# Fitting a nanobody to a Spo0A homolog

Picture a patch of helices and neighboring loops, with hydrophobic side chains lying among charged ones. That was the surface our nanobody covered on its target, the Stage 0 sporulation protein A homolog.

The target: MARIMVAEDEKQMQDIIVEYMRRGGHSCVTAEDGIEALALLKEDCADLLILDVMMPHLDGFTVCRLVRERSGIPIILLTARAAEEDKLKGYEFGADDYMTKPFSPRVLLAKVNALLRRTSARELEAEALSAGKITLMPSARKVYVDGQEAALTHMEYELLFFFLSHPGMVFTREQLLDRIWGYDFAGNSRTVDTHVKTLRQKLGSEGQWIVTLIRSGYKFEVRL

The starting nanobody: QVQLQESGGGLVQPGGSLRLSCAASGRTLDKYIVSWFRQAPGKEREFVATAIFRYDLTFYADSVQGRFTVSRDNAKNTVYLQMNSLKPEDTAVYYCAIEPLGSPYGEDTYWGQGTQVTVSS

Backbone model:
Amino acid sequence: MARIMVAEDEKQMQDIIVEYMRRGGHSCVTAEDGIEALALLKEDCADLLILDVMMPHLDGFTVCRLVRERSGIPIILLTARAAEEDKLKGYEFGADDYMTKPFSPRVLLAKVNALLRRTSARELEAEALSAGKITLMPSARKVYVDGQEAALTHMEYELLFFFLSHPGMVFTREQLLDRIWGYDFAGNSRTVDTHVKTLRQKLGSEGQWIVTLIRSGYKFEVRL
Amino acid sequence: QVQLQESGGGLVQPGGSLRLSCAASGRTLDKYIVSWFRQAPGKEREFVATAIFRYDLTFYADSVQGRFTVSRDNAKNTVYLQMNSLKPEDTAVYYCAIEPLGSPYGEDTYWGQGTQVTVSS
């Protein structure tokens, strides 16, 4: 059971999403525009955000970016028939996943549950991981680079955790997509590239240990 | 073009206060998201605060929550960052930045040149 914020300005759509989240055993907090969503999120009222891109006053991309300045909770964007450029833009602003309208509420619930399962299960069971100047503390859900906390999105955290758990191993973009986003993820392998890019930037000089292998994929390897 | 001028930095003892100013020429603050960032030597630039004055919303980094306050003077088109209970870890160059509110492609973030704040025992 988790607390799901649904930020959607169309009431019928919001009610449908809320109904399905409640059927899935979750409680809901609703917001009708981006300003209301931001105001509510100041109080740490949600474990996951379902966020419509097209809202009055403040669009969902801007809401996503501002939330990410303070929070790593999972964010799923709802977008109408958006071009690939719009989807990649959402990931650059810190979204973890997306759903294209019109969408299946059952599929949306499945995405919600998948994101929530990964976070909870792994944090309870994993010990601290270190490599180079990077320290990942699963129990605190915190990452430090050279002693300073790095603010990662949910998917950036999961990607780093995976790399730190498999040092020196090569993974294709398809393997990373399947292992981290799941077999039923509707996006493409460019999703992986976008998250590697933003993760490298947040790791600073330590981002160099995420090595791109032309035609093969990625590996994590510290070379001192 | 929009120009941002930060001022008010300086040297202060731990526990002291400073007020930073960011004067924006040629633009009304109600049409922008206004942010403060800081960067200590050898560290990544980090978020300090954001204000959306049109909607009376402000957000602060956890490290400054309760100690720093963003405000404005509409007549002077100026944003302020009031910094109280300063600590040595607050030592950094502080930048103000603005970006258009409601721009679907938010391409232009305008940055100030920065003002040095040093908190030294």

Every structure and binding verdict here was computed from a model of the interface, not measured. Positions run sequentially along each chain, without antibody numbering. Each variant was built on the best design so far, which I'll call the baseline.

## I to L at position 33, Y to M at position 55

In the binder's CDR1, I33 grazed target L58, T62 and R65. In CDR2, Y55 rested against target I35 and H57, hydrogen-bonding to the latter. Bottom line on this pair: far poorer predicted binding. The model could not place the variant reliably, so the baseline stood. Losing the tyrosine's contacts may have hurt, but either change could have been responsible.

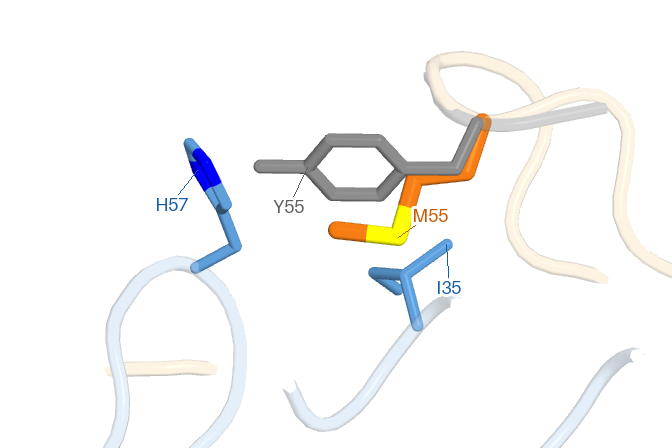
Y to M at position 55, with the old side chain gray, the new one orange, and target I35 and H57 blue. Only one of the repeated predictions is pictured each time, with dashes for its possible hydrogen bonds; a bond that most other predictions lack is treated as absent in the text.

## E to Q at position 99

E99, in CDR3, formed a salt bridge with target R65. This variant was predicted to engage the target less strongly than the baseline did, and was dropped. Its pose was uncertain. Glutamine keeps glutamate's shape without its charge, so the salt bridge probably gave support that nothing in this variant replaced.

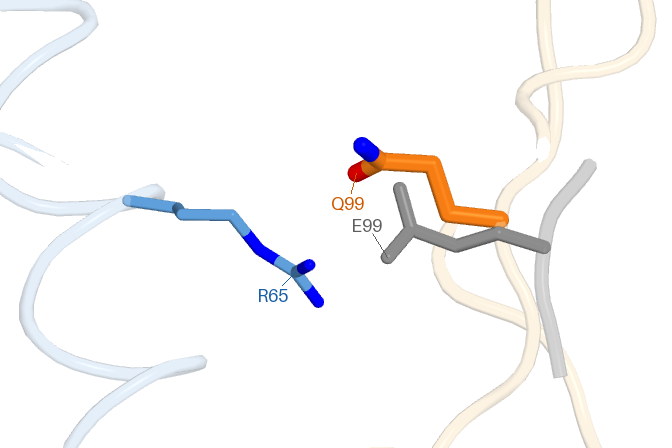
E to Q at position 99, beside target R65.

## T to F at position 50, Y to S at position 55

T50, in CDR2, brushed target L66, while Y55 lay against target I35 and H57. When these changes were introduced, the modeled complex was much weaker. No dependable pose emerged, and neither change was kept. Crowding at 50 and lost packing at 55 were both plausible causes.

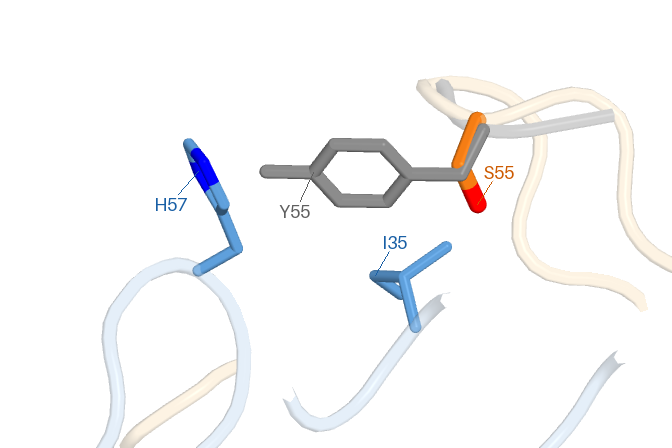
Y to S at position 55, beside target I35 and H57.

## Y to Q at position 55, Y to D at position 105

Here two binder tyrosines were replaced: Y55, on target I35 and H57, and CDR3's Y105, on target K89. The bottom line: much poorer computed binding, and the same baseline. The new contacts were unresolved, but smaller polar groups may have buried too little surface.

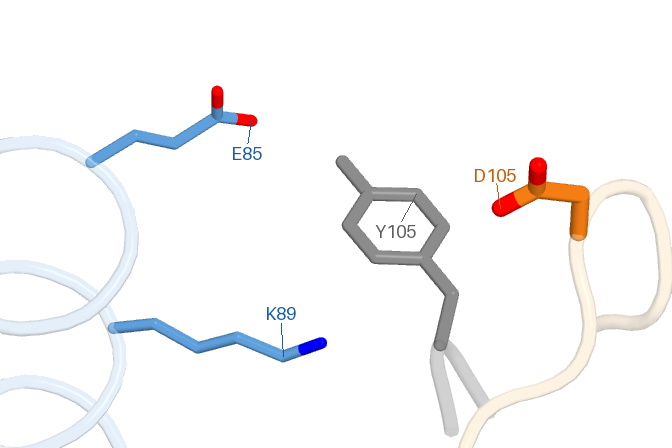
Y to D at position 105, with target E85 and K89.

## Y to T at position 55, Y to Q at position 105

The same rings, covering target I35, H57 and K89, now both became neutral polar residues. This variant was predicted to hold the target far less strongly than the baseline, and was set aside without a credible pose. Apparently, losing both tyrosines was costly even without an added charge.

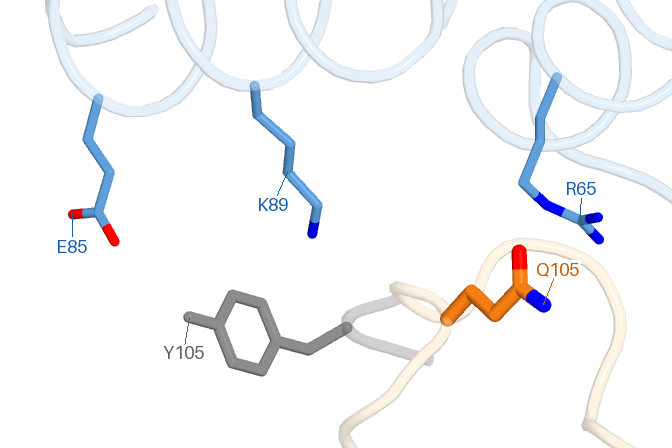
Y to Q at position 105, with target R65, E85 and K89.

## L to I at position 57

L57, in CDR2, nestled against I35 and A39 on a target helix. With isoleucine introduced, the predicted complex was far weaker, so leucine stayed. There was no trustworthy pose to inspect. Since isoleucine is equally large but branches nearer the backbone, shape probably mattered here.

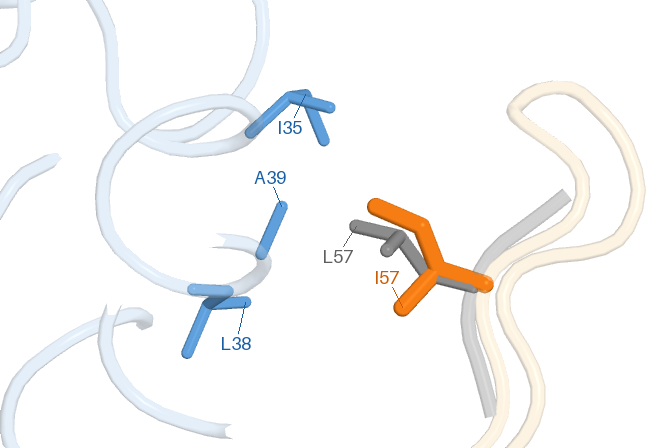
L to I at position 57, with target I35, L38 and A39.

## F to R at position 59, E to L at position 99

CDR2's F59 lay across target L38, K42 and R70, and E99 paired with target R65. Bottom line on these changes: a large predicted loss of binding. The variant had no clear placement and was discarded. Arginine may have been repelled by target K42 and R70, while leucine offered R65 no polar partner.

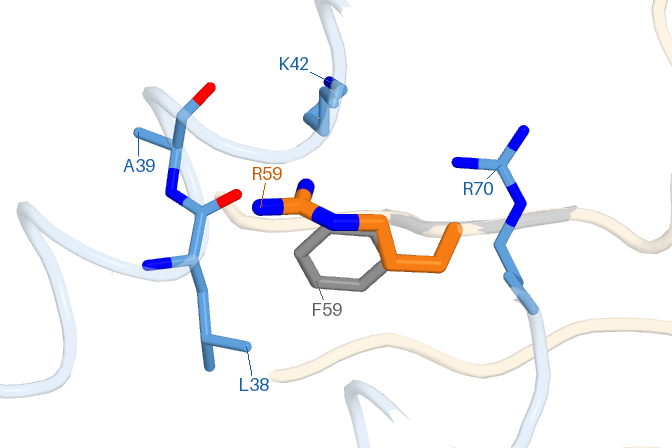
F to R at position 59, with target L38, A39, K42 and R70.

## T to R at position 50, L to T at position 57

Binder T50 just reached target L66, and L57 sat on target I35 and A39. In the model, this variant engaged the target much less strongly than the baseline, which stood. Without a settled pose, I can only suggest too much bulk at 50 or too little hydrophobic surface at 57.

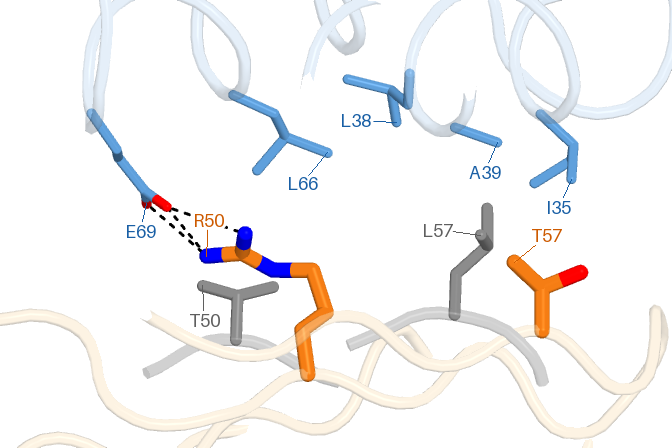
T to R at position 50 and L to T at position 57, with target I35, L38, A39, L66 and E69.

## P to V at position 104, Y to R at position 105

In CDR3, P104 skimmed target D59, and Y105 leaned on target K89. When both changes went in, the computed complex was weaker, and the pair was dropped. The geometry was uncertain, though arginine near target K89 might have brought like charges together.

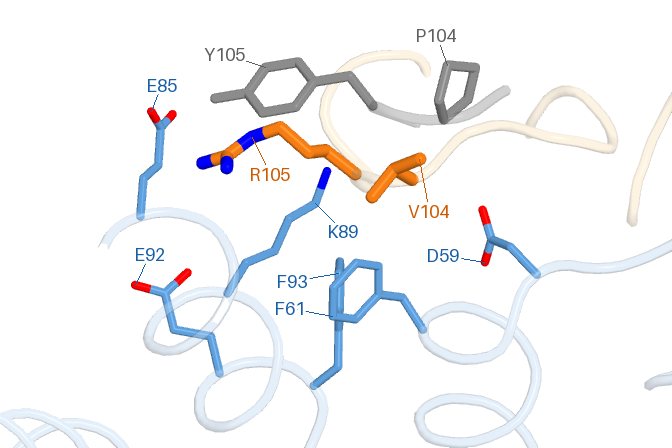
P to V at position 104 and Y to R at position 105, with target residues including D59, F61 and K89.

## E to Q at position 99, T to R at position 109

Binder E99 had its salt bridge to target R65, while T109, also in CDR3, made no lasting contact. The bottom line: improved predicted binding, and a new baseline.

Q99 hydrogen-bonded to target R65, and R109 formed a salt bridge with target E69, despite sitting near R65's positive charge. Binder E107 gained a backbone hydrogen bond to R65. Framework K43 met target Q148 and hydrogen-bonded to the backbone of target D146, while binder Y105 stopped packing against K89.

Remember that Q99 alone had fared worse. Adding R109 made the difference, probably by supplying a new electrostatic anchor, although it was never tested with E99.

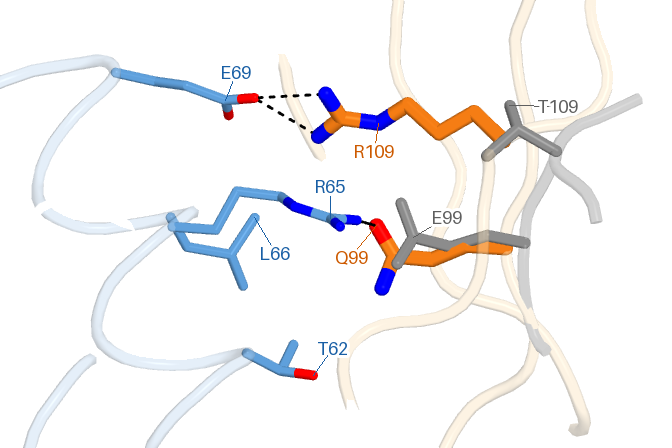
E to Q at position 99 and T to R at position 109, with target T62, R65, L66 and E69.

## Y to G at position 105

Binder Y105 now lay on target F61 and hydrogen-bonded to target R81. The glycine variant was predicted to engage the target about as strongly as the baseline did, and tyrosine stayed. G105 only brushed target D59, F61, T62, K89 and F93, suggesting that this baseline depended little on the ring.

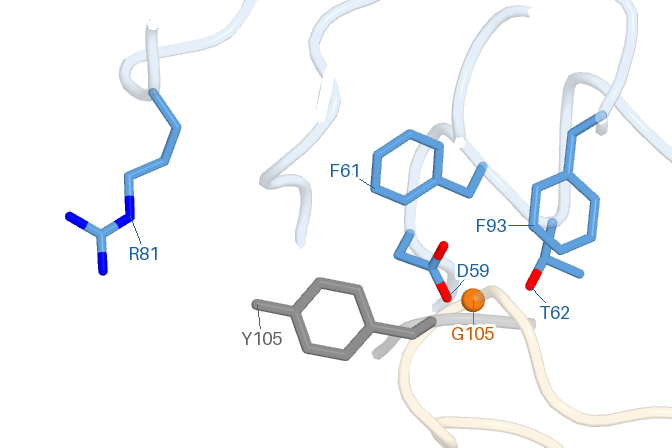
Y to G at position 105, with target D59, F61, T62, R81 and F93.

## I to F at position 33, Q to Y at position 99

Binder I33 lightly touched target L58, T62 and L66, and Q99 hydrogen-bonded to target R65. With both aromatics introduced, the modeled complex was far weaker, and the baseline held. No reliable pose was found, but perhaps the rings were too bulky beside this helix.

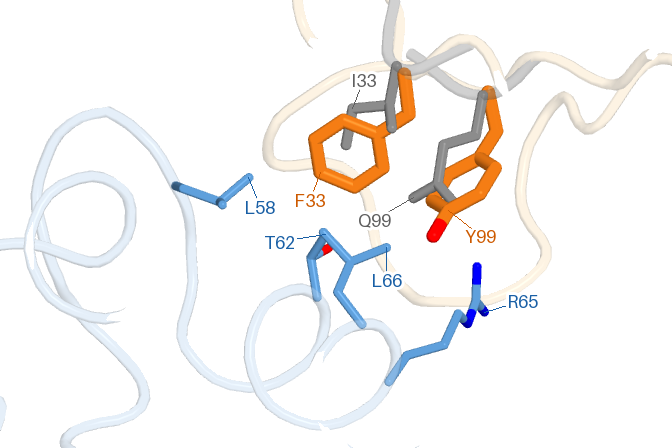
I to F at position 33 and Q to Y at position 99, with target L58, T62, R65 and L66.

## K to D at position 31

K31, in CDR1, had no consistent partner on the target. Bottom line on this charge reversal: better predicted binding, so it joined the baseline. D31 had no consistent partner either, so the contacts did not explain the gain.

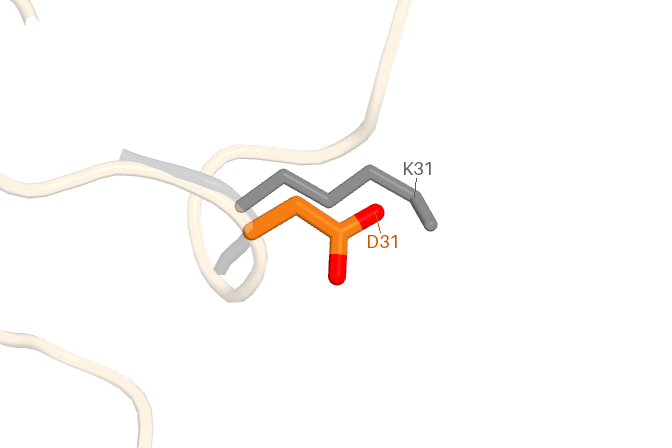
K to D at position 31, with no target residue near enough to draw.

## G to D at position 102, P to V at position 104

In CDR3, G102 grazed target H57, and P104 by now made no stable contact. This variant was predicted to engage the target more strongly than the baseline did, and both changes were kept. D102 found no steady partner, V104 skimmed target D59, and framework E44 lost its packing against target G204. Those contacts explained little; the pair may have altered the loop's shape.

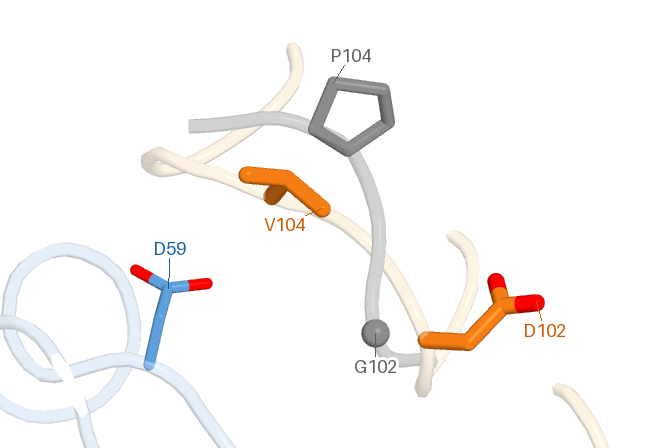
G to D at position 102 and P to V at position 104, with target D59.

## What this target wanted

That variant was the best overall, carrying D31, Q99, D102, V104 and R109. Its predicted binding was far better than the start's, with moderate confidence in the modeled interface.

The final nanobody: QVQLQESGGGLVQPGGSLRLSCAASGRTLDDYIVSWFRQAPGKEREFVATAIFRYDLTFYADSVQGRFTVSRDNAKNTVYLQMNSLKPEDTAVYYCAIQPLDSVYGEDRYWGQGTQVTVSS

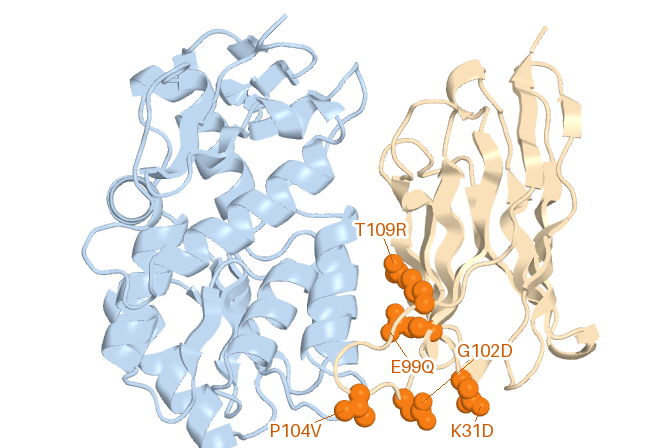
The whole final complex, with the target pale blue, the binder pale orange, and side chains that differ from the start as orange spheres.

So what should you take away? The predictions favored keeping a hydrophobic CDR2: aromatic Y55 on target I35, L57 on A39, and F59 across L38, K42 and R70. Of these, only 57 was changed alone, and even isoleucine was disfavored. Framework F37 and F47 added untested packing around target E69.

At the target's charged R65 and E69, the predictions favored polar partners from the binder: neutral Q99 together with positive R109, supported by CDR3 backbone hydrogen bonds. They also favored D31, and D102 with V104, for unclear reasons. Y105 touched a broad patch, yet its ring appeared dispensable once Q99 and R109 were present.

Finally, the predictions argued against neutralizing 99 without compensation and, on the weaker evidence of paired changes, against bulky replacements at 33, 50 or 99, removing the ring at 55, and positive charge at 59.